# Reading an antibody interface with thiamine-monophosphate kinase

The target is thiamine-monophosphate kinase from Acetobacteraceae, an enzyme that makes the cofactor thiamine pyrophosphate. The binder is an antibody Fv with heavy and light chains, each numbered sequentially from its first residue.

Target sequence: MGSVSPGQAIRRTGASAGDGLWVSGTIGDGALGLRVLQGKLTDPTGHLAQRYRLPQPRVGLPLYGLASAALDVSDGLVQDAGHLARGSGLHVRLEADLVPLSDAARAQGRGWLETCLTGGDDYEILLAVPPEHEQKLMTRPLLETPYGDVPVTRIGRFEAGPVGVSVVDRNGASLNFKANGWSHL

Starting binder: VH: EVQLVESGGGLVKPGGSLRLSCAASGFTFSDYRMHWVRQAPGKGLEWVSSIYPDTDEKYYADSVKGRFTISRDNSGNSLFLQMNSLRVEDTAVYYCARGGRLSFGLIGLRGLDNWGQGTLVTVSS VL: QSVLTQTPSASGTPGQRVTISCSGSRSIIRFLKIYWFQQFPGAAPQLLIYRNAFRHSGVPARFSGSKSDTSASLAISGLRSEDEAHYYCAARDSDTKTWVFGGGTKVTVL

Predicted starting complex, target first:
């Protein structure tokens, strides 16, 4: 494997309309793990708490020639998708039911979905992937790294339109999360 | 190489206003979260406010909410703090500090890694 | 929302190891990522340690950070007179996206 410098050429600003929105790994374990440590959730396997305490930032990902833009999910999936959208002057349509949850997160029930999508400390990677590169990810939805394969999932799309993020359910209906990070805390 | 230079401090009466500025150089300002942190004479550090590269995303300490407004000019590499309804307890040296970069990898895990020299605000009758 | 508590002072003689602690209420420290800052008299703070144990660029190896379930610690091995300063712990609250500092520890070199 040839060396690729961290930070080489891929920024949060390079997406184009029509690019797929993809995310590595699973979303929500950091936020739910915090709730476990606060005594607000039970975590029979310990997975959520461990995920919060021992984050695995995704390094060494082979993004050059694949992704047009990338950003860590650290402050929350919806918030960081917003940073990608505004960085590229685009709209991002995020499909909540496509978002990959771990088995431990899914077991908490759909009532925790908002917390998973808006909570921080996931340290997965959001990617904008041009349509011409999506076919190989659709066939083989993972990235090879020196540290093992990292699964990736398409969770939405970049579009022309009002700059920002819309979150939709499987029927296309808008989900409005009261704690979205634009103007309140 | 990274430089942050605060200005705009001074003496003001209670109820008055001041606007602080921070000139940034030596890095891509528009990629970084920025912060104000203050220190009252003889006291410890108190975080005041943060702003993301997207200027709509702003956060404030409870002690200053409703009175202080953080802003930035990404094209002019400048951070600002508008301070209104000043109180004696706002007396402090105000520091401009650089936060984490909005990027991928480990860079976003750092924070408050470069600080200016500070500017003194004195609120006194 | 977390409150960080530091002992107000610590001292040692040149060559000794000094340890500074940072704790939170109800053992919440175990889920925080702790930053450490050094501040010399009359100067701005400087980052020493980020996220519990990672040294910032240029920080000597004699500074080390660690964390247990109940507290975070900054250790200064081989204490030198130039280490006389105030030391602050800090953390970012992931829910509110706000920061909090501990009250600071003055290290005196005797």
């Amino acid at each position: 494997m040839g060396s690729v410098s961290p930070g080489q050429a891929i920024r949060r600003t390079g997406a184009s309309a029509g690019d797929g929105l993809w995310v590595s790994g699973t979303i929500g374990d950091g936020a739910l793990g915090l709730r476990v440590l606060q005594g607000k959730l039970t975590d029979p396997t310990g997975h959520l708490a461990q995920r919060y305490r021992l984050p695995q930032p995704r390094v060494g990902l082979p993004l050059y020639g694949l992704a047009s833009a990338a950003l860590d999910v650290s402050d929350g999936l919806v918030q960081d998708a917003g940073h990608l959208a505004r960085g590229s002057g685009l709209h991002v349509r995020l499909e909540a039911d496509l978002v990959p949850l771990s088995d431990a997160a899914r077991a908490q029930g759909r009532g925790w979905l908002e917390t998973c999508l808006t909570g921080g400390d996931d340290y997965e990677i959001l990617l904008a992937v041009p349509p011409e590169h999506e076919q190989k990810l659709m066939t083989r939805p993972l990235l090879e790294t020196p540290y093992g394969d990292v699964p990736v999932t398409r969770i939405g799309r970049f579009e022309a339109g009002p700059v920002g993020v819309s979150v939709v359910d499987r029927n296309g209906a808008s989900l409005n999360f009261k704690a979205n990070g634009w103007s309140h805390l | 190489e990274v430089q942050l230079v605060e200005s705009g401090g001074g003496l003001v009466k209670p109820g008055g206003s001041l606007r602080l500025s921070c000139a940034a150089s030596g890095f891509t300002f528009s990629d970084y979260r920025m912060h104000w942190v203050r220190q009252a004479p003889g006291k410890g550090l108190e975080w005041v406010s943060s702003i993301y590269p997207d200027t709509d995303e702003k956060y404030y300490a409870d002690s200053v909410k409703g009175r202080f407004t953080i802003s930035r000019d990404n094209s002019g590499n400048s951070l600002f703090l508008q301070m209104n309804s000043l109180r004696v307890e706002d007396t402090a040296v105000y520091y401009c500090a650089r936060g984490g970069r909005l990027s991928f990898g480990l860079i976003g895990l750092r924070g408050l890694d470069n600080w200016g020299q500070g500017t003194l605000v004195t609120v006194s009758s | 929302q977390s409150v960080l508590t530091q002992t107000p002072s610590a001292s040692g003689t040149p060559g000794q190891r000094v340890t500074i602690s940072c704790s939170g209420s109800r053992s919440i420290i175990r889920f925080l990522k702790i930053y450490w800052f050094q501040q010399f008299p009359g100067a701005a703070p400087q980052l020493l340690i980020y996220r519990n144990a990672f040294r910032h660029s240029g920080v000597p190896a004699r500074f080390s950070g660690s964390k247990s379930d109940t507290s975070a610690s900054l250790a200064i091995s081989g204490l030198r007179s130039e280490d006389e300063a105030h030391y602050y712990c800090a953390a970012r609250d992931s829910d509110t996206k706000t920061w909090v500092f501990g009250g600071g520890t003055k290290v005196t070199v005797l």

The site combines helices, strands and loops. It includes a hydrophobic patch of target Ile10, Leu63, Ala70, Leu71 and Ile125, the acidic Asp72 and Asp75, a helix carrying Gln79, His83 and Arg86, and further arginines at positions 11, 12 and 35.

All structures and effects described here come from computation, and none has been confirmed by experiment. Each variant is compared with the parent, the best design up to that point.

## The heavy-chain loops around target Asp75 and His83

Q: The first variant is heavy Y52T/L102G. Heavy Tyr52, in CDR-H2, hydrogen-bonds to target Asp75 and rests against Asp75 and His83. Heavy Leu102, in CDR-H3, touches target Arg12, Leu71 and His83. Will the pair let the binder engage the target more strongly?

A: No, predicted engagement is far weaker, and the model cannot place the binder reliably. Both mutations remove bulk beside His83, which probably leaves a gap, but this variant cannot divide the blame between them.

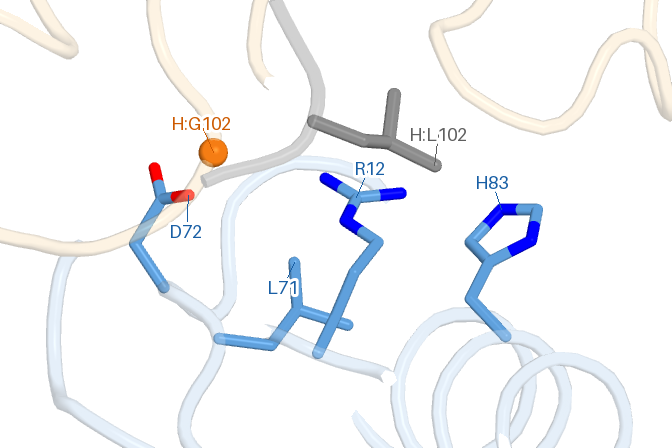
Heavy L102G is shown with target Arg12, Leu71, Asp72 and His83, with the old side chain gray, the new one orange and target residues blue. In every panel, a dashed line is a polar contact in that particular model; a bond that most other predictions lack is treated as absent in the text.

Q: Consider heavy D54G/R101E. Heavy Asp54 lies against target Arg86 and forms a salt bridge with it, while heavy Arg101 sits near the like charge of target Arg11. With these mutations, would the binder hold on more firmly?

A: No, the modelled hold is far less firm, with no dependable binding position. Reversing the charge near Arg11 looks helpful on paper, but any benefit may be outweighed by the lost salt bridge or by altered loop shapes. Neither mutation is tested alone.

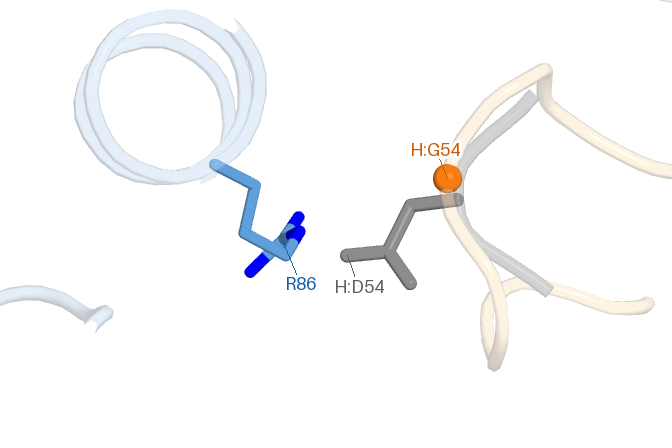
Heavy D54G is shown with target Arg86.

Q: Heavy Y52M replaces only the tyrosine that meets target Asp75 and His83. What does it do to the interaction?

A: It loosens the predicted interaction, and the binder's placement becomes uncertain. Methionine retains some hydrophobic bulk, but it lacks both the flat ring and the hydroxyl that probably suit this spot.

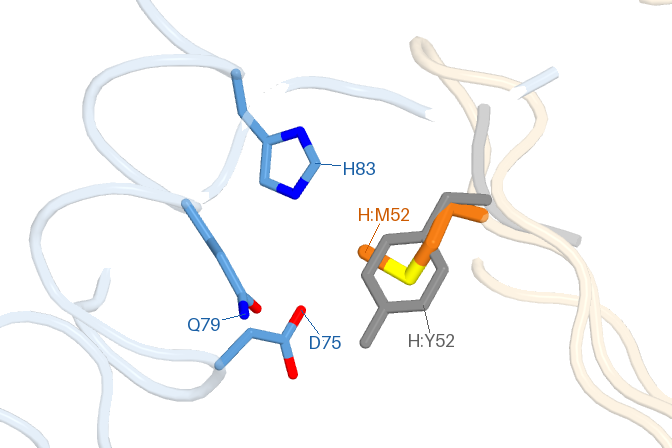
Heavy Y52M is shown with target Asp75, Gln79 and His83.

Q: Heavy T55G changes a CDR-H2 threonine that has no consistent contact with the target. Will it let the binder engage more strongly?

A: Yes, stronger engagement is predicted, and this variant becomes the parent. Gly55 makes no lasting contact either, and heavy Glu57 even loses its hydrogen bond to target His83, so the contacts do not explain the gain. Glycine may let the loop turn more comfortably.

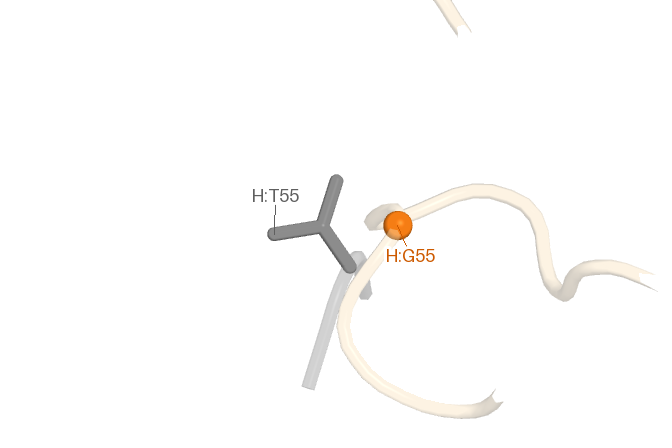
Heavy T55G is shown, with no target residue close enough to be drawn.

Q: Heavy Y52T now comes alone, in a parent whose Tyr52 still bonds to target Asp75 and leans on His83. With threonine there, would the binder hold on more firmly?

A: No, the computed hold is far less firm, and no trustworthy arrangement emerges. Threonine has a hydroxyl, but it is probably too short to deliver it to Asp75 or to cover His83. Together with methionine, this suggests that the position needs tyrosine's combination of reach, ring and hydrogen bonding.

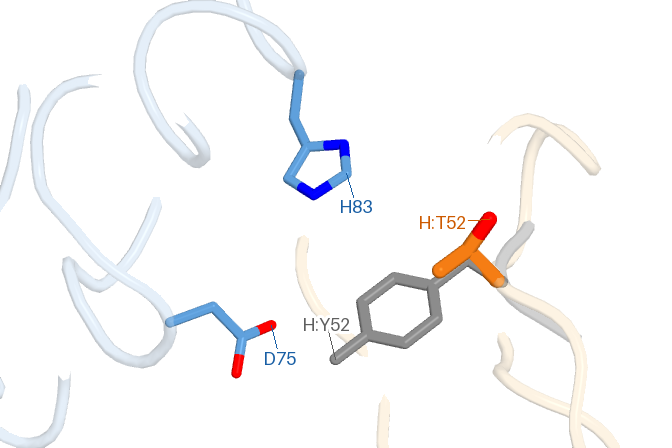
Heavy Y52T, laid onto the parent's pose, is shown with target Asp75 and His83.

## The light chain at target Arg35

Q: Light D95Q changes the CDR-L3 aspartate that forms a salt bridge with target Arg35. What does it do to the interaction?

A: It greatly loosens the predicted interaction, leaving the binding position unresolved. Glutamine can hydrogen-bond but is neutral and longer, so the charge pairing, or aspartate's compact fit, seems to matter.

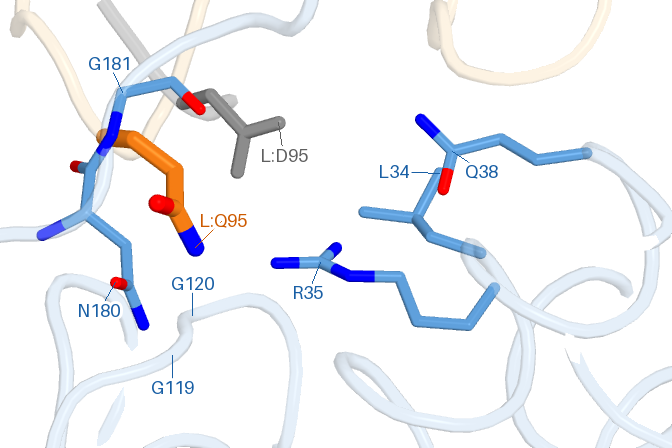
Light D95Q is shown with nearby target residues including Leu34, Arg35 and Gln38.

## The hydrophobic patch and the neighboring arginines

Q: Take heavy S103Y/F104K, in CDR-H3. Heavy Ser103 makes a backbone-to-backbone hydrogen bond with target Asp72, and heavy Phe104 nestles among target Ile10, Leu63, Ala70, Leu71 and Ile125. Will the pair let the binder engage more strongly?

A: No, modelled engagement is far weaker, without a convincing placement. Lysine would bring a charge into a hydrophobic patch, and tyrosine could crowd the close backbone approach. Either or both may be responsible.

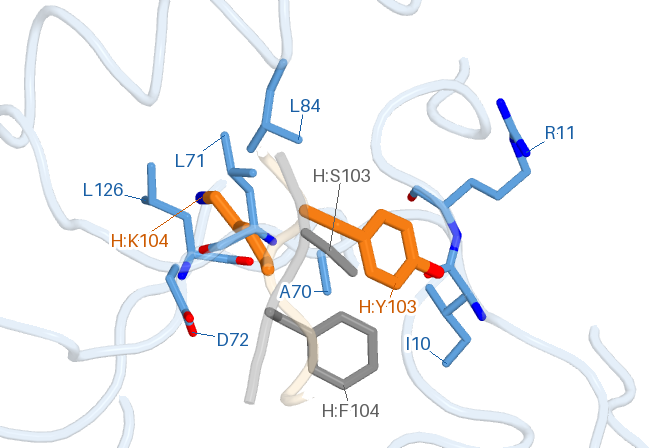
Heavy S103Y/F104K, laid onto the parent's pose, is shown with target residues including Ile10, Ala70, Leu71 and Asp72.

Q: Heavy L102K replaces the leucine lying against target Arg12, Leu71 and His83. With lysine there, would the binder hold on more firmly?

A: No, the predicted hold is far less firm, and the model finds no reliable fit. Although target aspartates are nearby, lysine probably fills the space poorly and brings a positive charge close to Arg12.

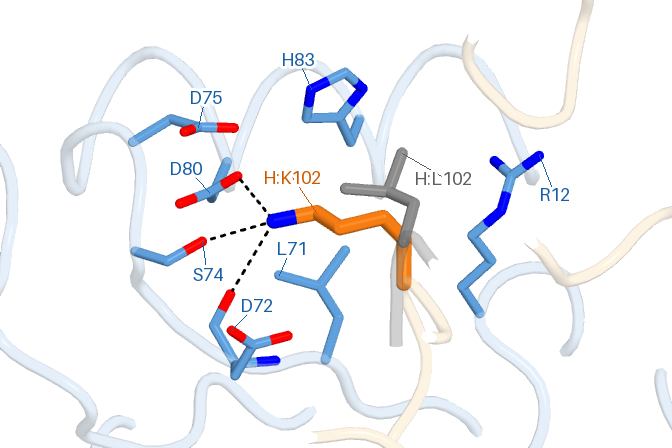
Heavy L102K is shown with target residues including Arg12, Leu71, Asp72, Asp75 and His83.

Q: Heavy L102N changes the same leucine, with its contacts to target Arg12, Leu71 and His83. What does it do to the interaction?

A: It greatly loosens the computed interaction, again with an uncertain placement. Asparagine is neutral and roughly leucine-shaped, so charge alone cannot account for both results. The likelier common cause is the loss of leucine's nonpolar surface.

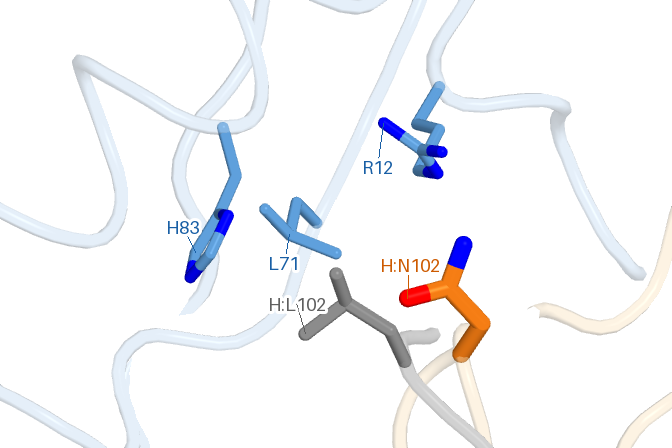
Heavy L102N is shown with target Arg12, Leu71 and His83.

Q: Heavy D54E lengthens the acidic side chain that pairs with target Arg86. Will it let the binder engage more strongly?

A: No, predicted engagement is weaker. Glu54 forms a salt bridge with target Arg12 and a hydrogen bond to His83, in place of the bridge to Arg86. The extra carbon may make for a less comfortable fit, although the new contacts do not themselves explain the decline.

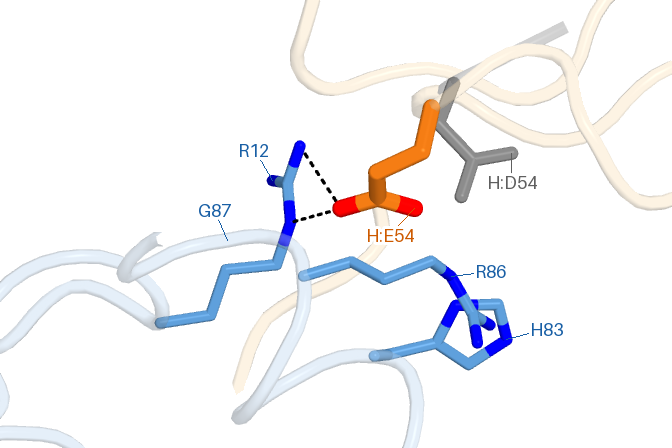
Heavy D54E is shown with target Arg12, His83, Arg86 and Gly87.

Q: Heavy F104N replaces the ring seated among target Ile10, Leu63, Ala70, Leu71 and Ile125. With asparagine there, would the binder hold on more firmly?

A: No, the modelled hold is far less firm, and the binder has no well-defined position. A small polar amide probably cannot fill the patch or find good hydrogen-bond partners in it. This single mutation supports a role for Phe104 as a hydrophobic anchor.

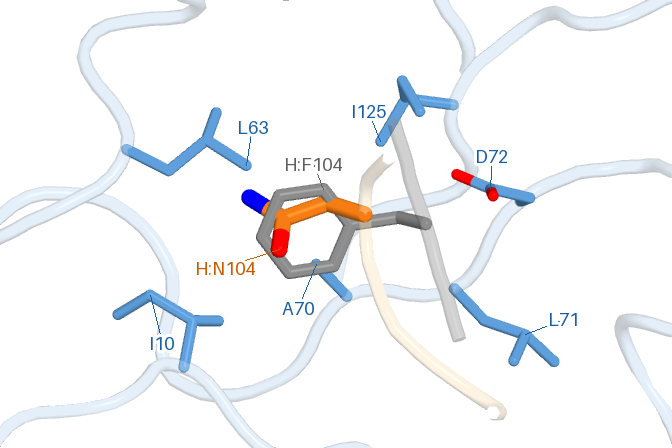
Heavy F104N is shown with target Ile10, Leu63, Ala70, Leu71, Asp72 and Ile125.

## The heavy chain near target Gln79 and His184

Q: Consider heavy E57Y/S103G. Heavy Glu57, in CDR-H2, hydrogen-bonds to target Gln79, touches Gln79 and His83, and forms a salt bridge with Arg86. Heavy Ser103 bonds to target Asp72 through the two backbones. What does the pair do to the interaction?

A: It tightens the predicted interaction, and both mutations enter the parent. Tyr57 lies against Gln79 and His83 without glutamate's polar links, while Gly103 keeps the backbone bond. Elsewhere, heavy Asp54 loses its bridge to Arg86, and heavy Phe104 loses contact with Ile10 and Leu71. The broad tyrosine ring or a more pliable CDR-H3 may outweigh those losses, but neither mutation can be credited separately.

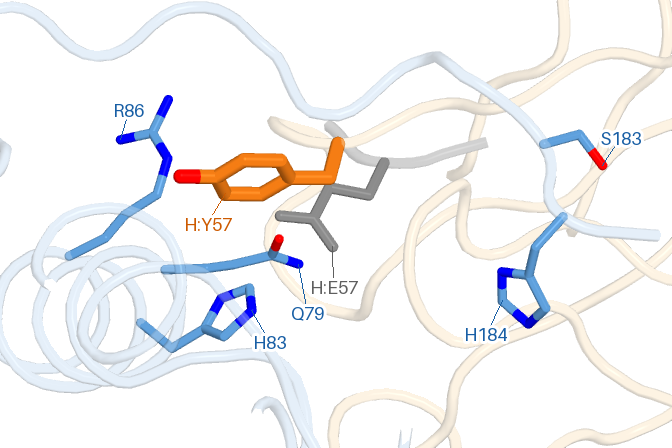
Heavy E57Y is shown with target Gln79, His83, Arg86, Ser183 and His184.

Q: Heavy K58I changes a CDR-H2 lysine that has no persistent contact with the target. Will it let the binder engage more strongly?

A: Yes, computed engagement is stronger, and Ile58 is carried forward. It rests against target His184, and light Asp69, a framework residue, gains a salt bridge with target Arg53. A compact hydrophobic side chain plausibly suits the histidine ring, and the distant bridge suggests a small shift of the whole binder.

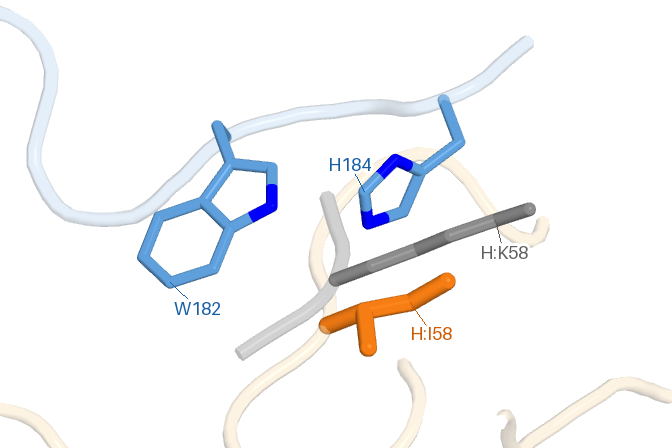
Heavy K58I is shown with target Trp182 and His184.

Q: Take heavy I58T/R110L. Heavy Ile58 touches target His184, while heavy Arg110, in CDR-H3, has no regular target contact. With these mutations, would the binder hold on more firmly?

A: No, the predicted hold is far less firm. Neither new residue keeps a contact with the target. Losing the His184 contact probably contributes, but Arg110 may also support the loop's shape, and the two effects cannot be separated.

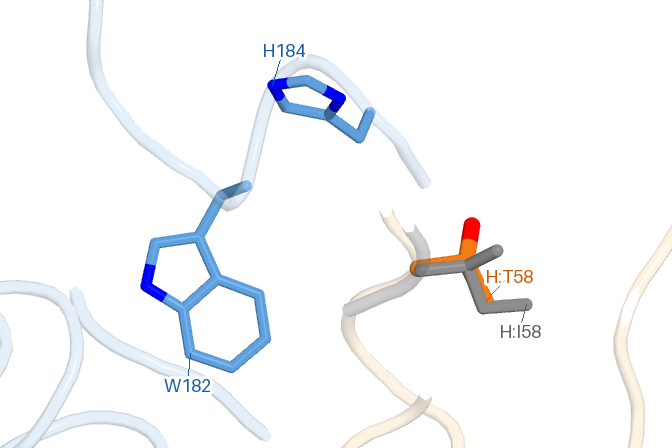
Heavy I58T is shown with target Trp182 and His184.

Q: Heavy Y57V replaces the ring lying against target Gln79 and His83. What does it do to the interaction?

A: It greatly loosens the modelled interaction, and the placement becomes unreliable. Both glutamate and tyrosine reach these residues, so short, branched valine probably lacks the necessary length.

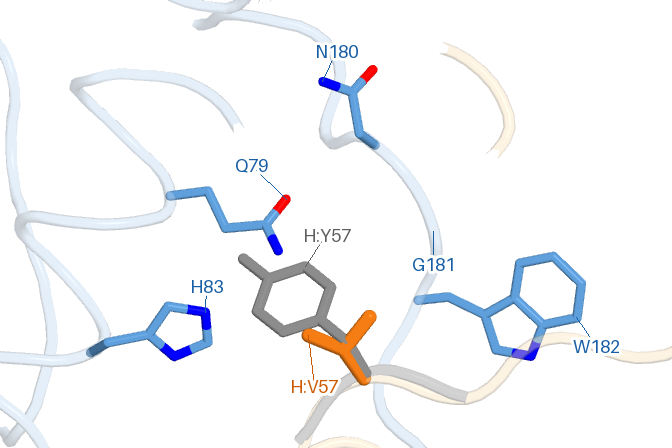
Heavy Y57V, laid onto the parent's pose, is shown with target residues including Gln79, His83 and Trp182.

## The light chain at target Tyr123

Q: Light R51K changes a CDR-L2 arginine that only grazes target Pro55 and Tyr123. Will it let the binder engage more strongly?

A: No, predicted engagement is weaker, even though Lys51 keeps the charge and hydrogen-bonds to Tyr123. The contacts offer no clear reason, and an added hydrogen bond is evidently no guarantee of improvement.

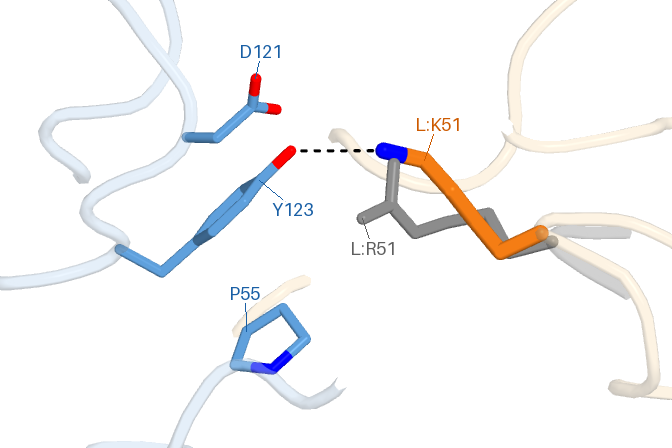
Light R51K is shown with target Pro55, Asp121 and Tyr123.

## What this target wants from a binder

The best design carries heavy T55G/E57Y/K58I/S103G and an unchanged light chain. It is predicted to bind far better than the starting design, with moderate confidence in the modelled interface.

Final binder: VH: EVQLVESGGGLVKPGGSLRLSCAASGFTFSDYRMHWVRQAPGKGLEWVSSIYPDGDYIYYADSVKGRFTISRDNSGNSLFLQMNSLRVEDTAVYYCARGGRLGFGLIGLRGLDNWGQGTLVTVSS VL: QSVLTQTPSASGTPGQRVTISCSGSRSIIRFLKIYWFQQFPGAAPQLLIYRNAFRHSGVPARFSGSKSDTSASLAISGLRSEDEAHYYCAARDSDTKTWVFGGGTKVTVL

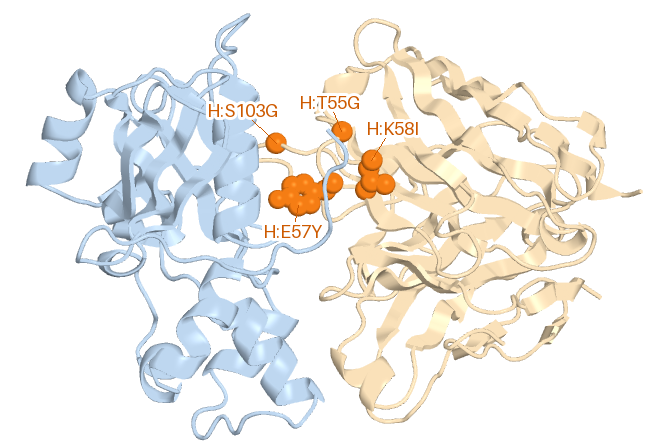
The final complex is shown with the target pale blue, the binder pale orange and the side chains that differ from the start as orange spheres.

The predictions favor a hydrophobic CDR-H3, with heavy Leu102 against target Arg12, Leu71 and His83, and heavy Phe104 among Leu63, Ala70, Leu71 and Ile125. Between them, glycine or serine at heavy position 103 allows the backbone bond to target Asp72.

In CDR-H2, they favor tyrosine at heavy 52 for target Asp75 and His83, and a far-reaching side chain at heavy 57, tyrosine in the best design, for Gln79 and His83. Glycine suits heavy 55, and isoleucine at heavy 58 adds a contact with His184.

Among the charged positions, they favor aspartate at light 95 opposite target Arg35, aspartate over glutamate at heavy 54, and arginine over lysine at light 51. The final model also pairs heavy Asp31 with target Arg11 and Arg12, heavy Asp56 with Arg86, and heavy Arg33 and light Arg92 with Asp75, although no variant tests these residues.

The predictions argue against polar or charged side chains at heavy 102 and 104, short replacements for either CDR-H2 tyrosine, and neutralizing light Asp95. They also warn against assuming that a swap is harmless because it preserves charge.